How does a small helical protein grip a surface that mixes aromatic rings, long charged side chains and exposed backbone? Rings need cover from water, while polar groups need partners to replace the water they lose. A 68-residue minibinder faces this problem on the 1,4-alpha-glucan branching enzyme of Halorubellus, or possibly one domain of it. Every structure and effect here comes from comparing computed predictions, not from measurement.

Target: MSRTVLPSGGQGDATTNHEAIRRWAAARDATPARAGPNAEGVLRFTFPDTDRFAAITWSEFFATFERERLAFVYEPTDDASRFYKFVDRDAV

Starting binder: MFTKEEKEIIKILMKSSKLSRKDAIKVLNVLREYKKNGTPEKEVKQFIEQQGGLTPSEQNFMLKWVKQ

Binder helix 2 lies against target F83 and K85, and helix 3 against target R44 and Y84. Each variant is compared with the parent, the best design so far, and its mutations carry forward only if it improves on that parent.

Binder K26, in helix 2, packs against target E75 and F83 and forms a salt bridge with E75, while loop residue G52 grazes target F53. Were the binder to carry K26→Y + G52→F, how would it fare?

Prediction: Far worse. Y26 keeps the packing, and F52 meets target F47, T50 and F53. The lost salt bridge or the stiffer loop may be responsible, despite a new bridge from binder K22 to target D78.

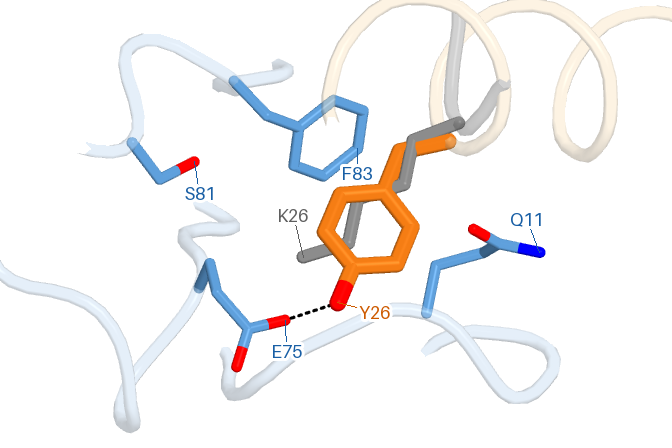
K26→Y near target E75 and F83, with the old side chain gray, the new one orange and target residues blue. In every panel, a dashed line is a polar contact in that particular model; only those that persist from model to model count as bonds in the text.

Binder Q50, in helix 3, rests on target R44 and Y84 and hydrogen-bonds to the Y84 backbone. Does Q50→S bind more tightly or more loosely?

Prediction: Much more loosely. Serine still touches R44 and bonds to Y84 through its own backbone, but no longer packs on Y84. It is probably too short to do glutamine's job.

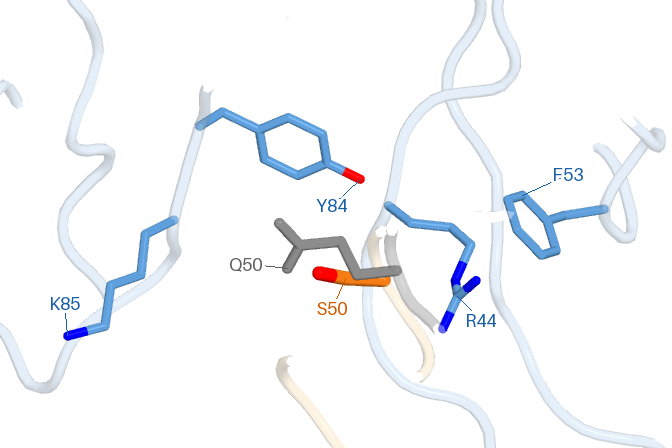
Q50→S with target R44, F53 and Y84.

Binder E43, in helix 3, has no lasting target contact. Imagine a version differing only by E43→Q. How would its affinity compare?

Prediction: Much lower. Q43 also makes no lasting contact, but the hydrogen bonds from binder Y34 to target K85 and from the binder Q46 backbone to target R44 vanish. New bonds elsewhere do not compensate. The effect seems indirect.

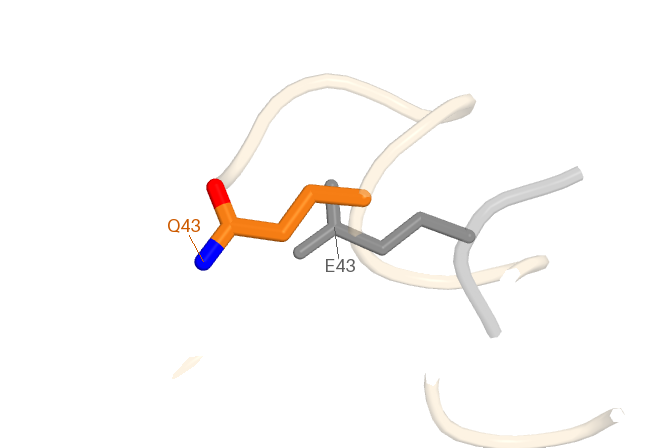
E43→Q, with no target residue close enough to draw.

Binder G53, in a loop, brushes target D51. Is G53→D a poorer binder than the parent, or a better one?

Prediction: Poorer. The aspartate packs on target F53, but the backbone bond from binder Q46 to target R44 goes. The loop may need glycine's flexibility, or the acid may be unwelcome near target D51.

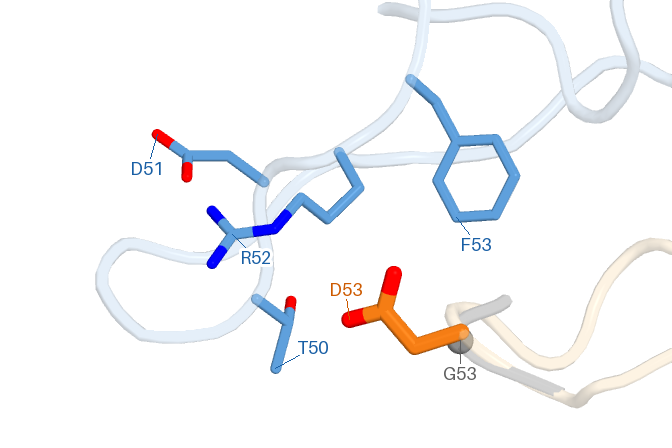
G53→D near target D51 and F53, with the old binder laid onto the new pose.

Binder Q50 spans target R44 and Y84, while loop residue L54 has no regular target partner. Would Q50→M + L54→I help or hurt?

Prediction: Hurt, badly. The binder shifts, and M50 packs on target Y84 and F86 and bonds to R44 through its backbone. Methionine has the length but no amide to bond to the Y84 backbone, a plausible cause, though I54 may contribute.

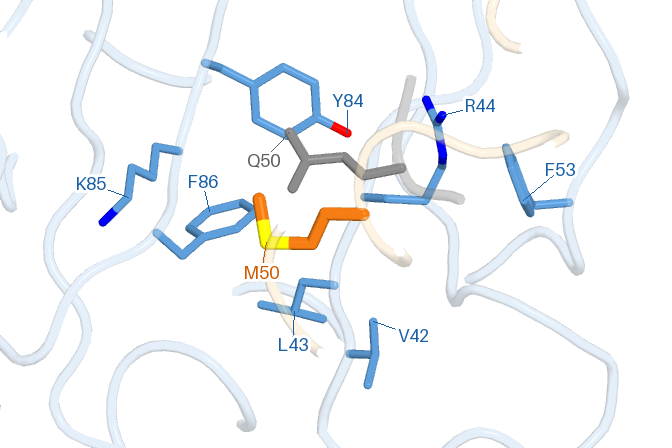
Q50→M with target R44, Y84 and F86.

In helix 3, binder F47 packs on target K85, and binder E49 forms a salt bridge with target R44. How would F47→L + E49→K fare?

Prediction: Far worse. The binder moves, leaving L47 only grazing K85 and K49 only grazing target A35 and V42. The ring probably covers the lysine's hydrocarbon stem better than leucine does, and the charge reversal faces an arginine. Either could matter.

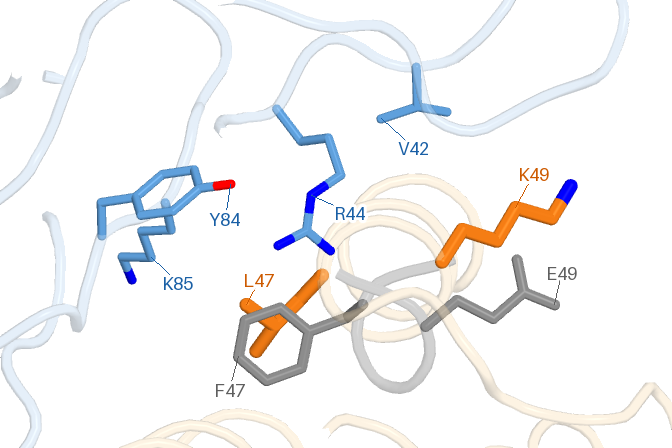
F47→L + E49→K with target V42, R44 and K85.

Binder Q46, in helix 3, touches target V42 and bonds through its backbone to target R44. M62, in helix 4, has no lasting target contact. Does Q46→N + M62→L tighten or loosen binding?

Prediction: It tightens binding, and this variant becomes the parent. N46 keeps both contacts and adds a side-chain hydrogen bond to R44, while L62 stays off the interface. The shorter amide may suit the arginine better, but neither mutation is tested alone.

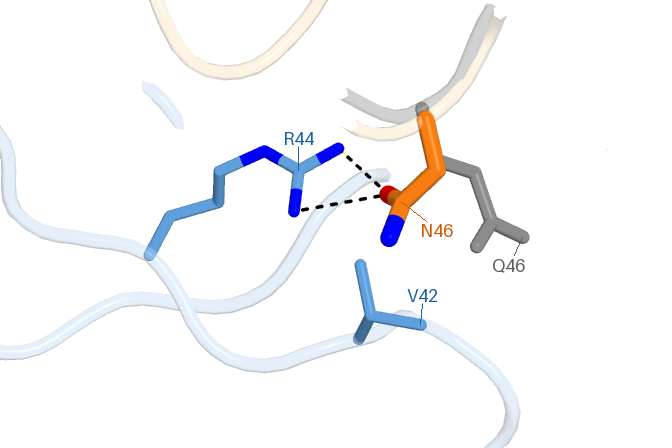
Q46→N with target V42 and R44.

Binder V30, in helix 2, packs on target F83 and K85, and Q50 on target R44 and Y84. Imagine V30→T + Q50→S. How would affinity compare?

Prediction: Much lower. The binder shifts, both new residues make only glancing contact, and binder Y34 stops packing on K85. Serine is already costly alone, so any penalty for threonine's hydroxyl against a ring remains uncertain.

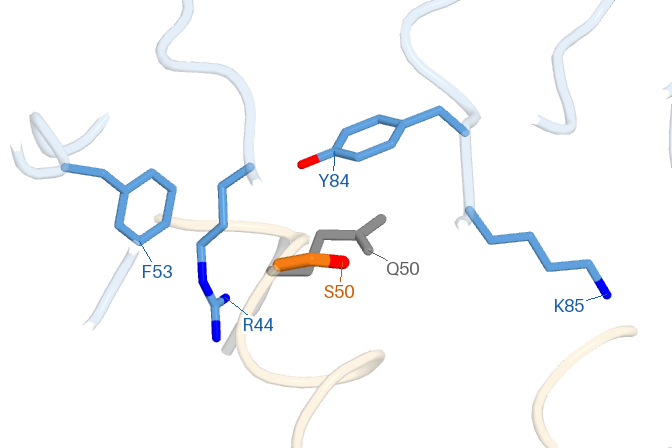
Q50→S with target R44, F53 and Y84.

Binder E43 still lacks a steady target partner. Is E43→Q poorer or better on this new parent?

Prediction: Far poorer. Q43 gains no contact, and binder N46 loses its side-chain bond to target R44. On both parents the mutation disturbs position 46, so the glutamate may help position helix 3.

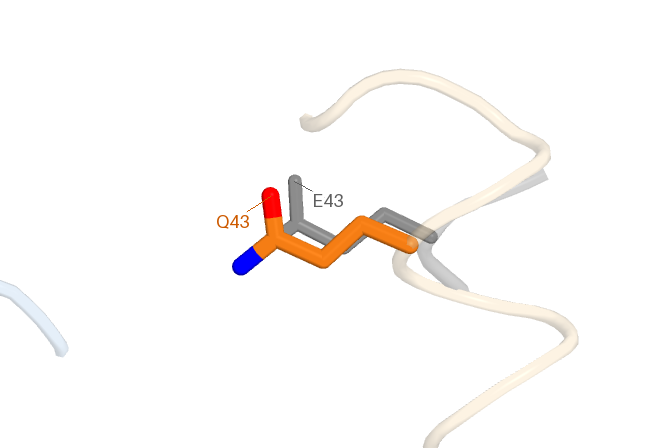
E43→Q, with no target residue within drawing range.

Binder Q59 and K67, in helix 4, make no lasting target contact. Would Q59→I + K67→M help or hurt?

Prediction: Help, and both are carried forward. Neither new residue engages the target, although binder K18 gains packing on target D49. The contacts do not really explain the gain.

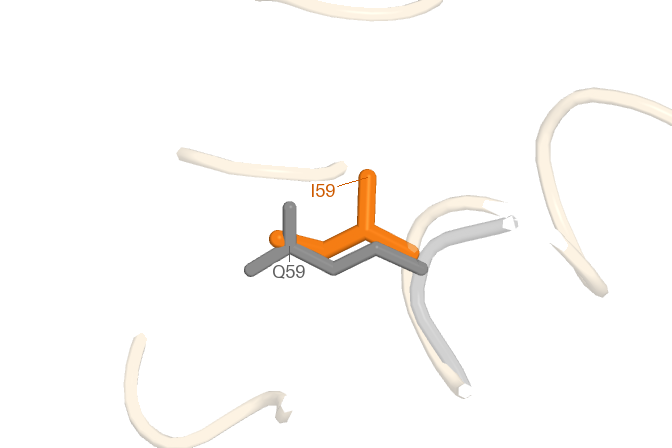
Q59→I, with no target residue close enough to draw.

In helix 2, binder K22 skims target D78, and K26 packs on target F83 and pairs with E75. Were the binder to carry K22→N + K26→L, how would it fare?

Prediction: Far worse, with no reliable placement on the target. Removing positive charge opposite these acidic residues is a likely reason, though the mutations cannot be separated.

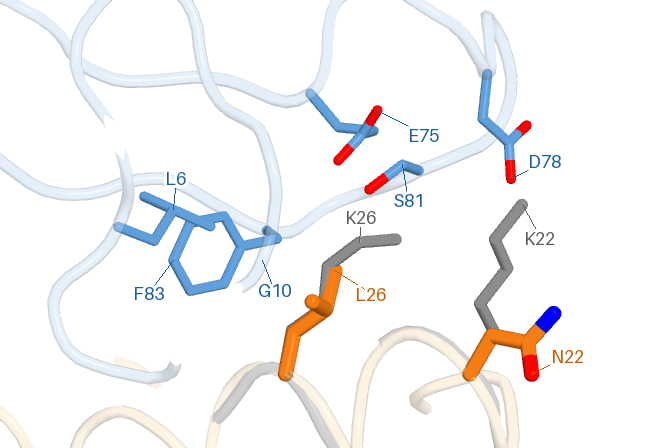
K22→N + K26→L near target E75, D78 and F83, with the variant laid onto the parent's pose.

Binder K22 lies at the edge of target D78, and Q50 bonds to the backbone of target Y84. Does K22→I + Q50→Y bind more tightly or more loosely?

Prediction: Much more loosely, and the pose is too uncertain to read contacts from. Tyrosine may be too bulky and rigid to replace the amide, and losing the lysine may add to the cost.

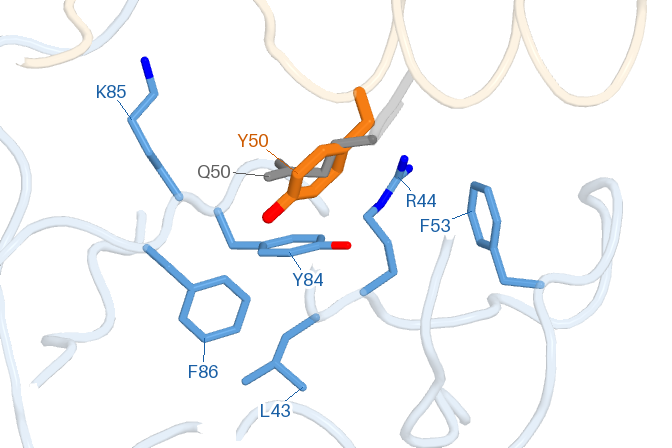
Q50→Y with target R44, F53, Y84 and F86.

Binder K26 holds target E75 and F83, and Q50 holds target R44 and Y84. Imagine K26→Y + Q50→S. How would affinity compare?

Prediction: Much lower. The binder docks differently, with Y26 on target R52 and S50 on target F47 and R82. Altering both helices probably leaves too little to hold the original arrangement.

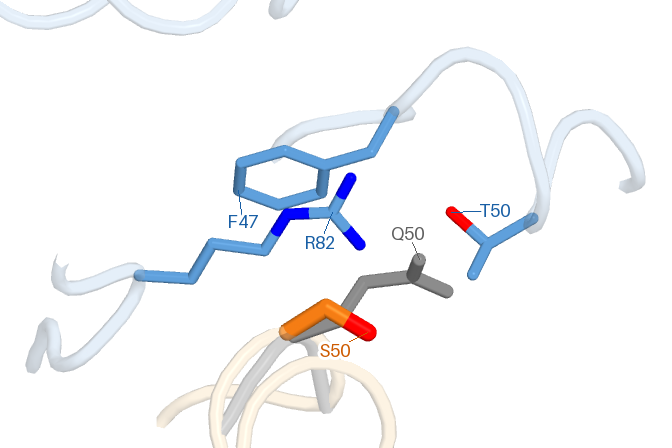
Q50→S near target F47, T50 and R82, with the old binder laid onto the new pose.

Binder S17, in helix 1, grazes target T50, while Q50 packs on target R44 and Y84. Is S17→A + Q50→N a poorer binder or a better one?

Prediction: Far poorer. A17 still grazes T50. N50 bonds to R44 and, through its own backbone, to Y84, and binder E49 regains its salt bridge to R44. Yet the packing on Y84 is gone, suggesting that this amide is a carbon too short, although A17 is not tested alone.

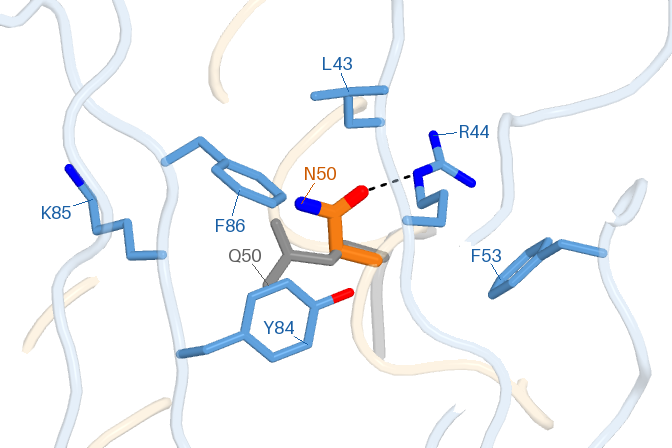
Q50→N with target R44, Y84 and F86.

Binder M1, at the start of the chain, has no steady target contact. Would M1→P help or hurt?

Prediction: Help, making this the new parent. Proline also stays clear of the target, so the contacts offer no explanation.

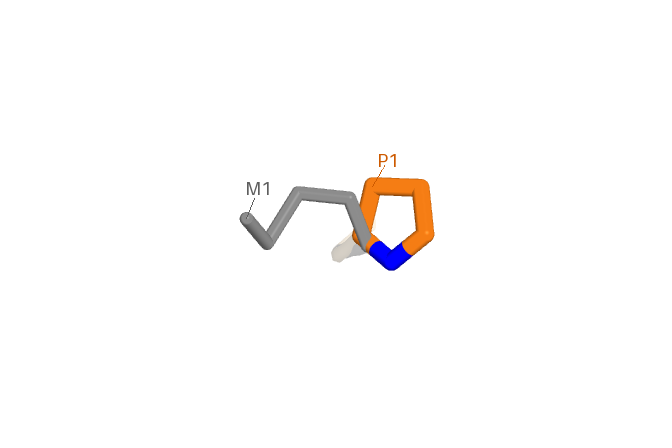
M1→P, with no target residue within drawing range.

In helix 2, binder V30 sits on target F83 and K85, and E33 brushes target S8. How would V30→F + E33→N fare?

Prediction: Worse. F30 extends its packing to target L6 and S8, and N33 bonds to the S8 backbone. However, binder K26 stops packing on target E75, and binder Y34 on K85. The larger ring may push its neighbors off their partners.

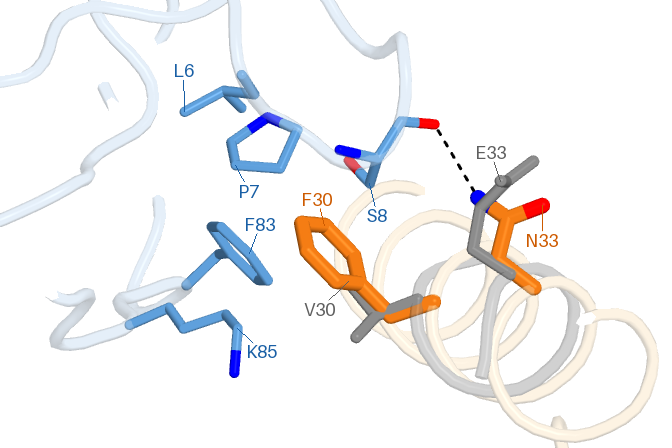
V30→F + E33→N with target L6, S8, F83 and K85.

In this parent, binder K26 packs on target E75 and F83 without a steady salt bridge. Does K26→E bind more tightly or more loosely?

Prediction: Much more loosely, and no dependable pose emerges. Glutamate is probably repelled by E75 and nearby target D78. This lone mutation supports the idea that position 26 needs positive charge.

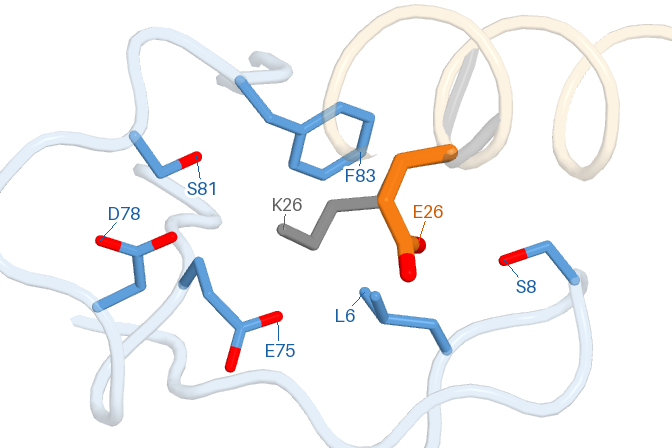
K26→E near target E75, D78 and F83, with the variant laid onto the parent's pose.

Binder E49 now only skims target R44 and F53, and binder G53 skims target D51. Imagine E49→I + G53→Y. How would affinity compare?

Prediction: Much lower, with no trustworthy placement. Isoleucine removes an acid near the arginine, and tyrosine may crowd or stiffen the loop. Their separate effects are unknown.

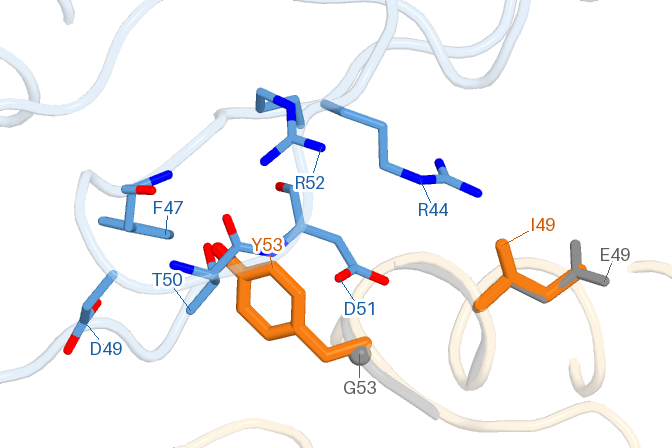
E49→I + G53→Y near target R44 and D51, with the variant laid onto the parent's pose.

The best design overall carries M1→P + Q46→N + Q59→I + M62→L + K67→M. It is predicted to bind far better than the start, with a confidently modelled interface, although N46 is the only one of these residues in steady contact with the target.

Final binder: PFTKEEKEIIKILMKSSKLSRKDAIKVLNVLREYKKNGTPEKEVKNFIEQQGGLTPSEINFLLKWVMQ

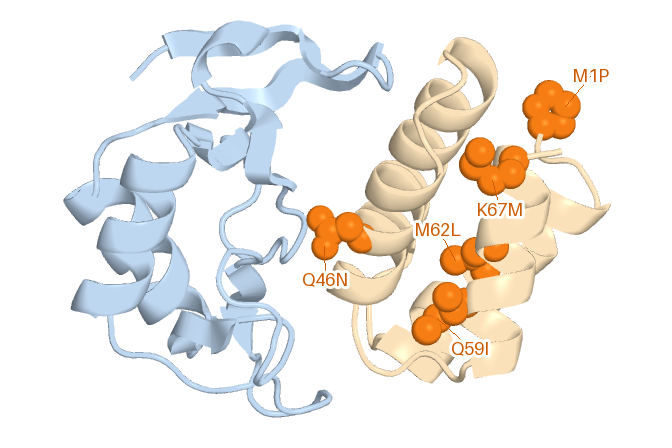
The final complex, with the target pale blue, the binder pale orange and side chains that differ from the start as orange spheres.

What does this target want? The predictions favor nonpolar cover for target F83 and K85, supplied by binder V27, a compact V30 and the rings of Y34 and F47, with Y34 also hydrogen-bonding to K85. They favor lysine at binder position 26, facing target E75, and glutamine at 50, long enough to pack on target R44 and Y84 while bonding to the Y84 backbone. In the final model, binder N46 offers a short amide to R44, binder D23 bonds to target S81 and the R82 backbone, and binder K18 rests on target T50.

The predictions argue against an acid at binder position 26, shortening Q50 or neutralizing E43. Less firmly, since most of the evidence comes from paired mutations, they favor keeping binder E49 and the glycines at 52 and 53, and avoiding bulk at 30. Added contacts tend not to pay when they displace the ones already in place.